A phenylalanine on a helix of the target, a SnoaL-like domain-containing protein, lay against three side chains of the starting nanobody. Around it, the site offered further hydrophobic residues, a lysine and a cluster of aspartates. All structures and outcomes here were computed rather than measured, with each binding change reflecting how a structure prediction model rated the variant's interface.

Target sequence: MDFTAAVNLHLTTIGKRDLDGYLSTVHDEVSLIMPNGKLLSGREEVAAFHRGWFDDPDWSWELDLQRSTTAGDTGVAIFAVDYHDLDGNGQPYELSYLLTLVFVRNGDTWLLLHDQNTPR

Starting nanobody: QVQLVESGGGLVQAGGSLRLSCAASGSRFSGYNFGWYRQAPGKQRELVAAIDVVDDTDYGDFVKGRFTISRGNAKNTVYLQMNSLSVEDTAVYYCAAGRFFRPIGVFDYWGQGTQVTVSS

Residues are numbered sequentially along each chain, not by an antibody scheme. In each trial, a script made one or more swaps in the incumbent, the best design so far.

## Trial 1: F101L

F101L, in CDR3, was predicted to impair binding. The binder's Phe101 had rested against the target's Tyr93 and Leu95. Leucine kept Leu95 and reached the target's Pro35 and Tyr83 but lost Tyr93, suggesting that a ring beside that tyrosine mattered more than the new contacts.

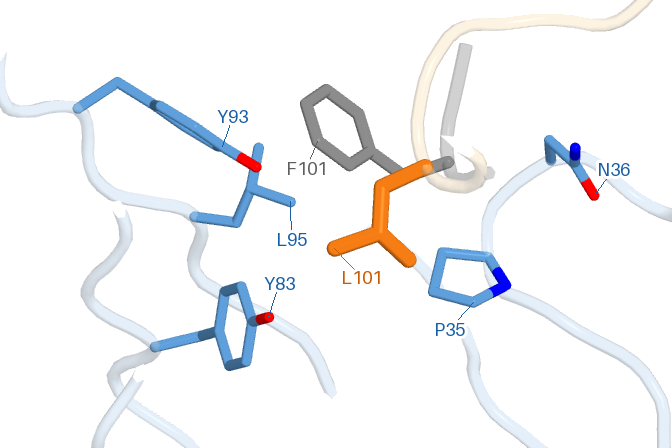
F101L, with the old side chain in gray, the new in orange, and target residues including Pro35, Tyr93 and Leu95 in blue. These views use one predicted model apiece and draw its polar contacts as dashes; only those that persist from model to model count as bonds in the text.

## Trial 2: Y32F

With Y32F in CDR1, computed binding went down. The binder's Tyr32 had only grazed the target's Gly88, yet without its hydroxyl the nanobody could not be placed reliably. So marginal a contact did not explain the loss.

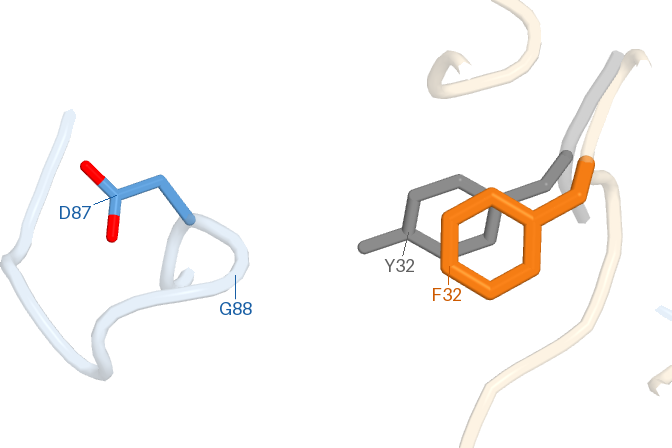
Y32F beside the target's Asp87 and Gly88.

## Trial 3: S30Q

The CDR1 swap S30Q scored below the incumbent. The binder's Ser30 had made a hydrogen bond to the backbone of the target's Gly52, whereas glutamine merely leaned on that residue. The longer side chain probably carried its polar end past the position needed for the bond.

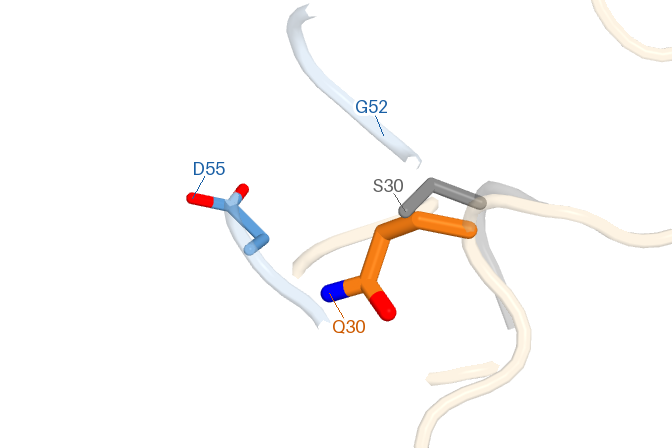
S30Q with the target's Gly52 and Asp55.

## Trial 4: R102N

R102N, in CDR3, was predicted to be deleterious. Both residues bonded to the target's Asn36 through their own backbone, so the local contact did not account for the result. Farther away, the binder's Ser30 lost its hydrogen bond to the target's Gly52, perhaps reflecting a shift in how the nanobody sat.

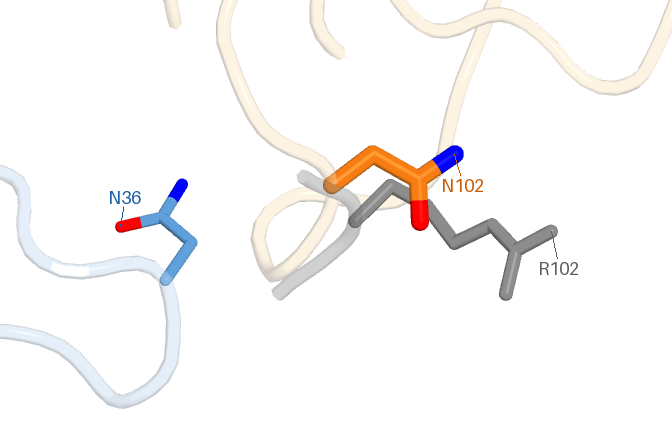
R102N next to the target's Asn36.

## Trial 5: V54L

Computed binding fell sharply with V54L in CDR2. The binder's Val54 had nestled among the target's Leu40, Glu45, Ala48 and Phe49, where a strand met a helix. With leucine, no dependable arrangement of the complex emerged. Both side chains are hydrophobic, so the extra length or different branching was the likely problem.

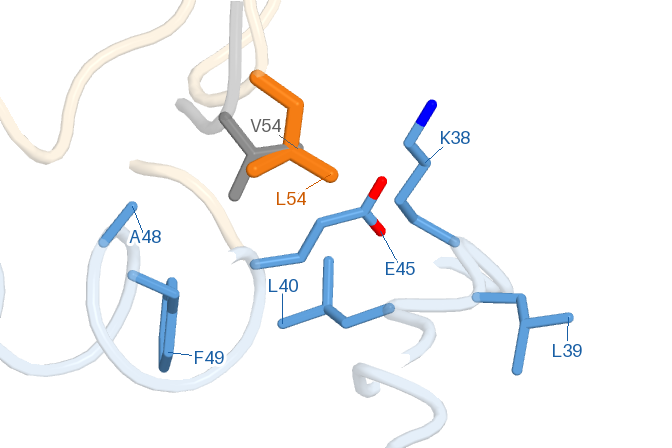
V54L among the target's Leu40, Glu45, Ala48 and Phe49.

## Trial 6: R28K+R99L+F101H

R28K+R99L+F101H, spanning CDR1 and CDR3, was predicted to bind far more tightly and became the incumbent. The binder's Arg28 had hardly reached the target's Asp56, but Lys28 formed salt bridges with the target's Asp56, Asp58 and Asp85 and lay against Leu86. The binder's Arg99 had paired with two of those aspartates, and Leu99 instead rested on the target's Asp87 and Tyr93. His101 kept the phenylalanine's contacts with the target's Tyr93 and Leu95.

Handing the acidic cluster to a lysine that engaged all three carboxylates plausibly helped, although the swaps came together and none could take sole credit. The gain came despite the binder losing its Ser30 hydrogen bond and the contact between its Phe100 and the target's Trp53.

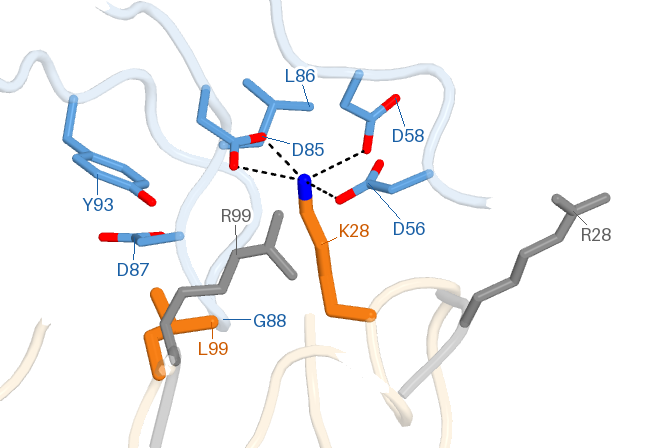
R28K and R99L with the target's Asp56, Asp58, Asp85, Asp87 and Tyr93.

## Trial 7: F100W

F100W, in CDR3, was predicted to improve binding and was carried forward. Like phenylalanine, tryptophan touched the target's Met34 and Phe49 and made a backbone hydrogen bond to Asn36. It also reached the target's Pro35 and Tyr83, so the larger ring probably filled this hydrophobic surface better in this design. Elsewhere, the binder's Lys28 traded packing against the target's Asp56 for a hydrogen bond to the Leu86 backbone, and the binder's Val53 left the target's Met34.

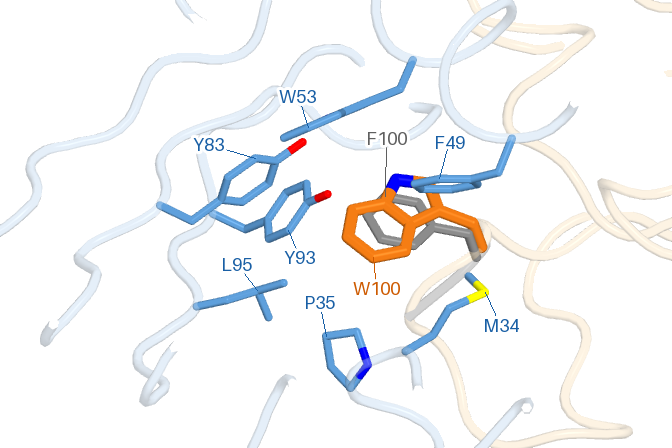
F100W amid the target's Met34, Pro35, Phe49 and Tyr83.

## Trial 8: D56R

D56R, in CDR2, was predicted to be neutral, and the incumbent stayed. The binder's Asp56 had formed a salt bridge with the target's Lys38 while sitting near the like-charged Glu45. Arginine reversed this, pairing with Glu45 and approaching Lys38, and added a hydrogen bond to the backbone of the target's Leu39. Either charge met one attraction and one repulsion, which may explain the tie.

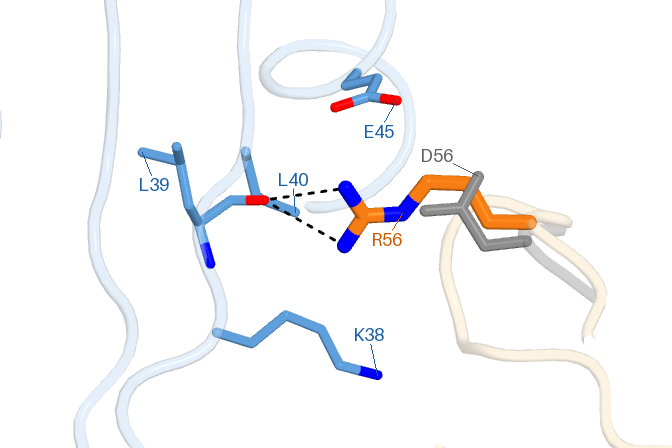
D56R near the target's Lys38, Leu39 and Glu45.

## Trial 9: V53M+V54H+H101E

V53M+V54H+H101E, across CDR2 and CDR3, scored far below the incumbent. Both binder valines had touched the target's Phe49, with Val54 also meeting Leu40. The binder's His101 had by now added a hydrogen bond to its contact with the target's Tyr93. The variant's placement was too uncertain to read new contacts. Crowding in CDR2 and a charge beside the target's Leu95 were both possible causes.

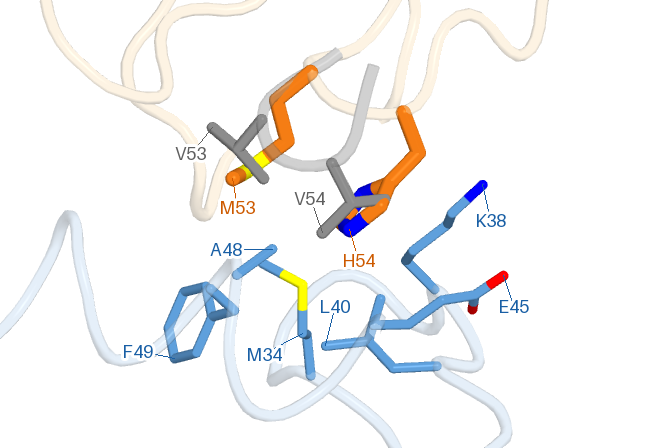
V53M and V54H with the target's Met34, Leu40, Glu45 and Phe49.

## Trial 10: G31L

Computed binding went up with G31L in CDR1, which joined the incumbent. Glycine had made no lasting contact, while leucine lay against the target's Phe49, Gly52, Trp53 and Asp56. Covering this partly aromatic face of the helix was the likely benefit. Nearby contacts shifted too: the binder's Val53 and Trp100 gained the target's Met34 and Leu95 respectively, while its Val54 lost Phe49.

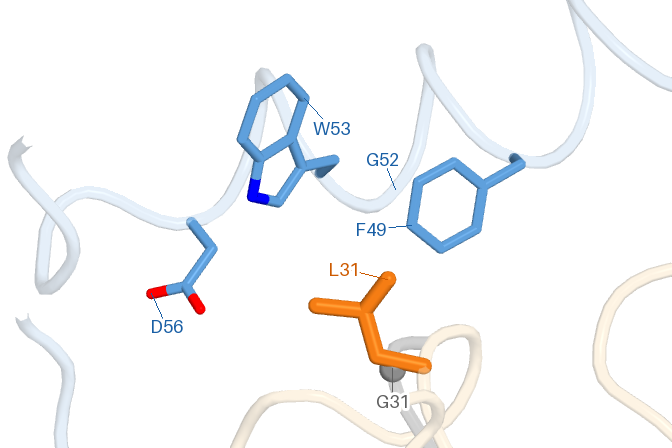
G31L beside the target's Phe49, Gly52, Trp53 and Asp56.

## Trial 11: W100F

The CDR3 reversion W100F scored level with the incumbent, so tryptophan remained. Phenylalanine retained the target's Met34, Phe49 and Asn36 but gave up Pro35, Tyr83 and Leu95. The contacts did not explain why tryptophan's earlier advantage had faded. Possibly the larger ring mattered less once the binder's Leu31 covered the neighboring surface.

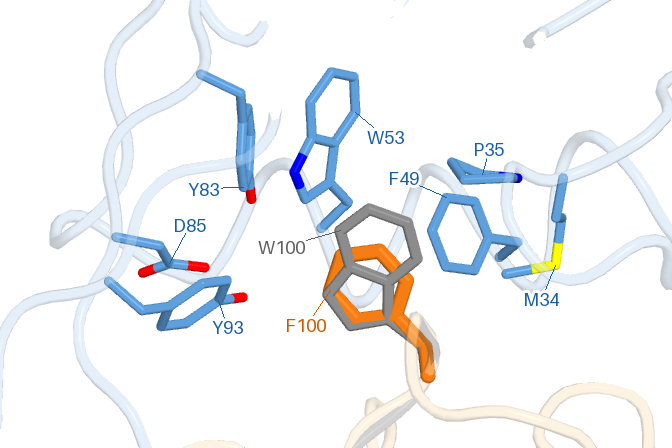
W100F with the target's Met34, Pro35, Phe49 and Tyr83.

## Trial 12: V54W

V54W, in CDR2, was predicted to be strongly deleterious. Valine had touched the target's Leu40 and Glu45. Tryptophan added Met34, Lys38, Phe49 and a hydrogen bond to the Glu45 backbone. However, the binder's Val53 lost the target's Met34, and its Trp100 lost Leu95. The bulky ring may have won its own contacts by unseating the rest of the interface.

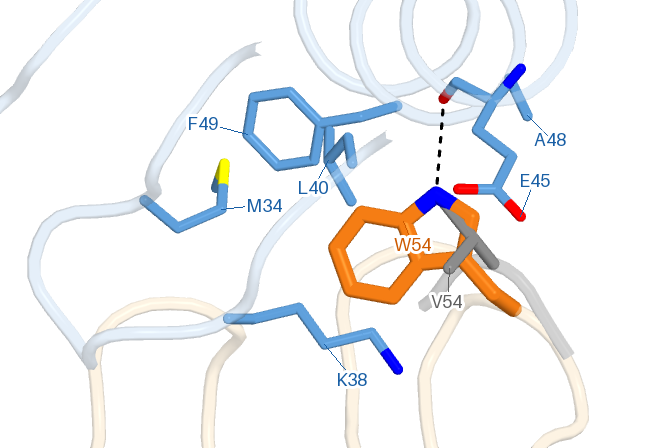
V54W among the target's Met34, Lys38, Leu40, Glu45 and Phe49.

## Trial 13: L31N+H101L+I104T

L31N+H101L+I104T, in CDR1 and CDR3, was predicted to bind much more weakly. The binder's Asn31 replaced leucine's broad contact along the helix with a hydrogen bond to the target's Asp56. Its Leu101 touched the target's Pro35, Tyr93 and Leu95 but could not make histidine's hydrogen bond. Its Thr104 lost isoleucine's faint contacts with the target's Asn36, Gly37 and Lys38. Other trials made positions 31 and 101 plausible culprits, but their shares could not be separated.

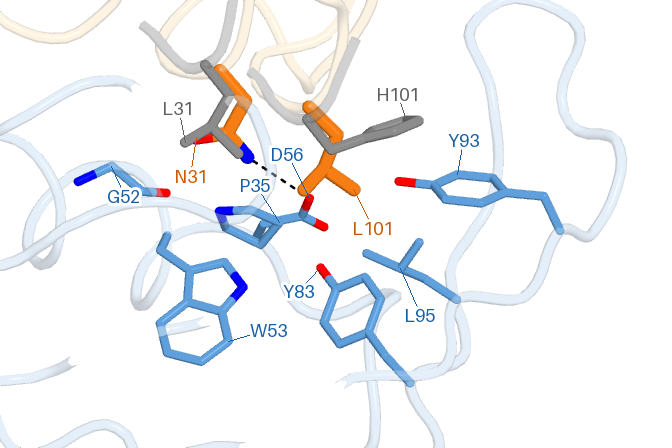
L31N and H101L with the target's Trp53, Asp56, Tyr93 and Leu95.

## Trial 14: L99G+H101F+I104L

The CDR3 combination L99G+H101F+I104L lowered computed binding. Glycine removed the contact with the target's Asp87, and phenylalanine stayed against the target's Tyr93 and Leu95 without the hydrogen bond. The binder's Leu104 settled onto the target's Lys38, which apparently did not offset those losses. The trial did not isolate any one swap.

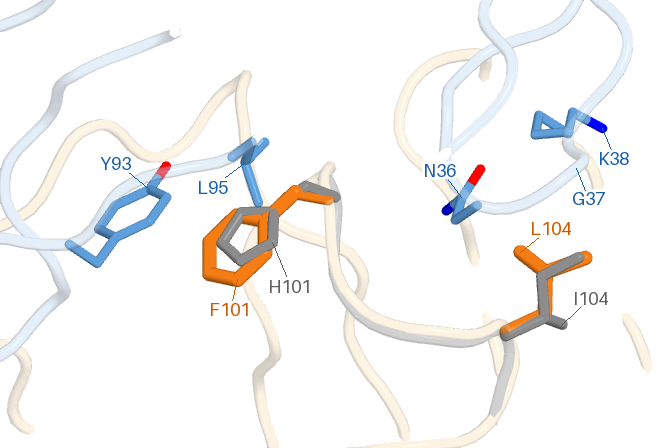
H101F and I104L near the target's Asn36, Lys38, Tyr93 and Leu95.

## Trial 15: L31K

L31K, in CDR1, was predicted to impair binding. Lysine kept leucine's contacts with the target's Gly52, Trp53 and Asp56 and formed salt bridges with Asp56 and Asp85, but it lost Phe49. The binder's His101 also lost its hydrogen bond to the target's Tyr93. Because the binder's Lys28 already engaged those aspartates, a second positive charge may have offered less than the hydrophobic contact it displaced.

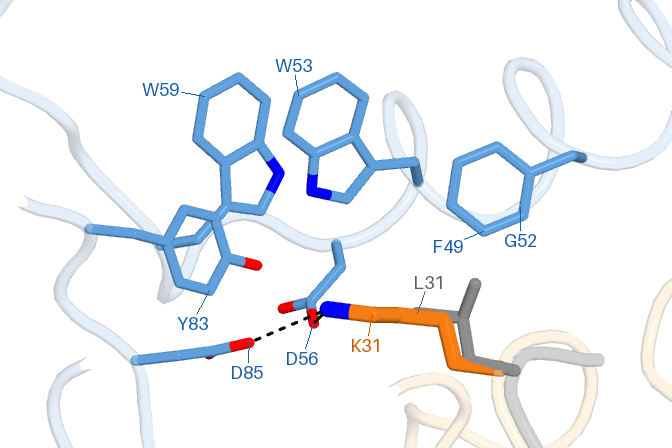
L31K with the target's Phe49, Trp53, Asp56 and Asp85.

## Trial 16: H101F

On its own, the CDR3 reversion H101F scored below the incumbent. Both rings lay against the target's Tyr93 and Leu95, but only histidine hydrogen-bonded to Tyr93. Together with the first trial, this suggested that the position favored a flat ring, preferably one with a polar atom.

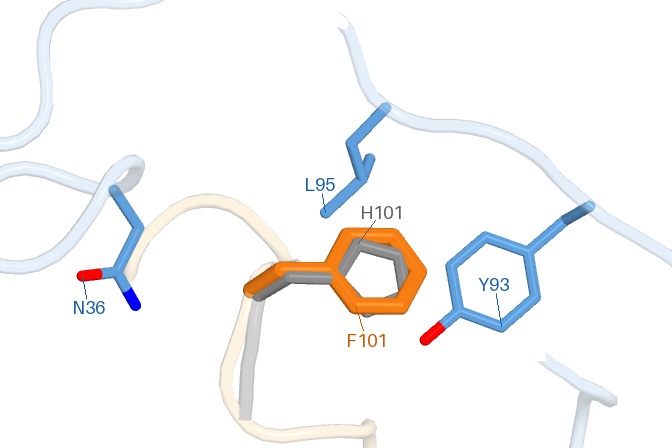
H101F beside the target's Asn36, Tyr93 and Leu95.

## Trial 17: D56E

D56E, in CDR2, left computed binding about unchanged and was not kept. Like aspartate, glutamate paired with the target's Lys38 while remaining close to the target's Glu45. The extra length apparently did little to that balance of charges.

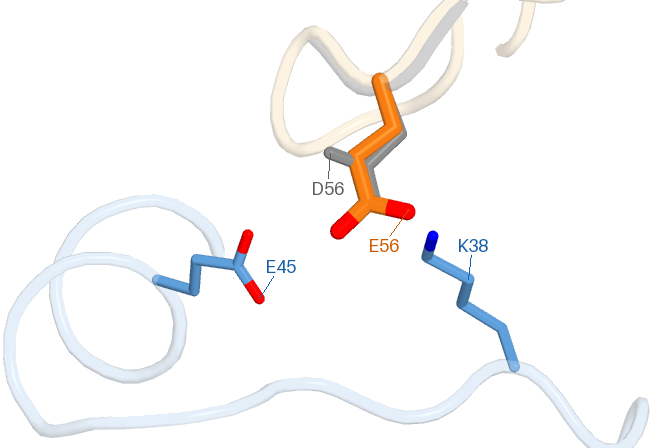
D56E with the target's Lys38 and Glu45.

## The resulting design

The overall best design came from trial 10 and carried R28K+G31L+R99L+F100W+F101H. It was predicted to bind far more tightly than the starting nanobody, and its interface was modelled with confidence.

Final nanobody: QVQLVESGGGLVQAGGSLRLSCAASGSKFSLYNFGWYRQAPGKQRELVAAIDVVDDTDYGDFVKGRFTISRGNAKNTVYLQMNSLSVEDTAVYYCAAGLWHRPIGVFDYWGQGTQVTVSS

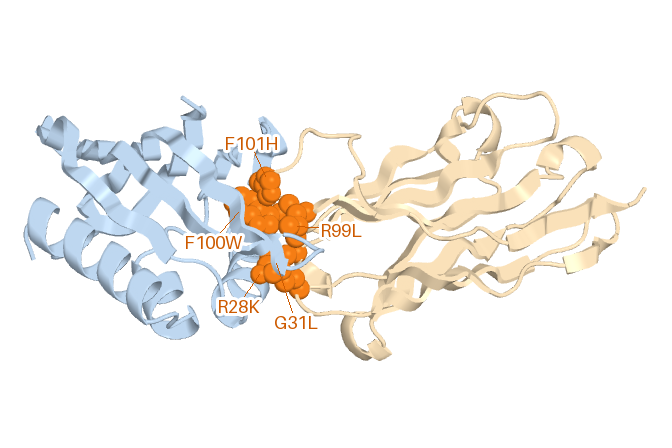
The whole final complex, with the target in pale blue, the binder in pale orange and the side chains that differ from the start as orange spheres.

## What the predictions favored

The predictions favored hydrophobic cover around the target's Met34 and Phe49, supplied by leucine at binder position 31, compact valines at 53 and 54, and an aromatic residue at 100. There, tryptophan led at first, but phenylalanine matched it once Leu31 was present.

Around that core, the best design placed Lys28 against the target's aspartate cluster and Leu99 against the target's Asp87, although neither swap was tested alone. Histidine was preferred at binder position 101, where it could both touch and hydrogen-bond to the target's Tyr93. The design also retained the binder's Asp52 salt bridge to the target's Lys38, along with hydrogen bonds from binder positions 100 and 102 to the target's Asn36 and from 2 and 109 to the target's Gly88. Binder position 56 tolerated either charge.

The clearest thing to avoid was a larger side chain at binder position 54. The predictions also disfavored lysine at 31 and the replacements tried for the binder's Ser30, Tyr32 and Arg102. Added contacts and salt bridges were no guarantee of tighter predicted binding when they came at the expense of the hydrophobic core.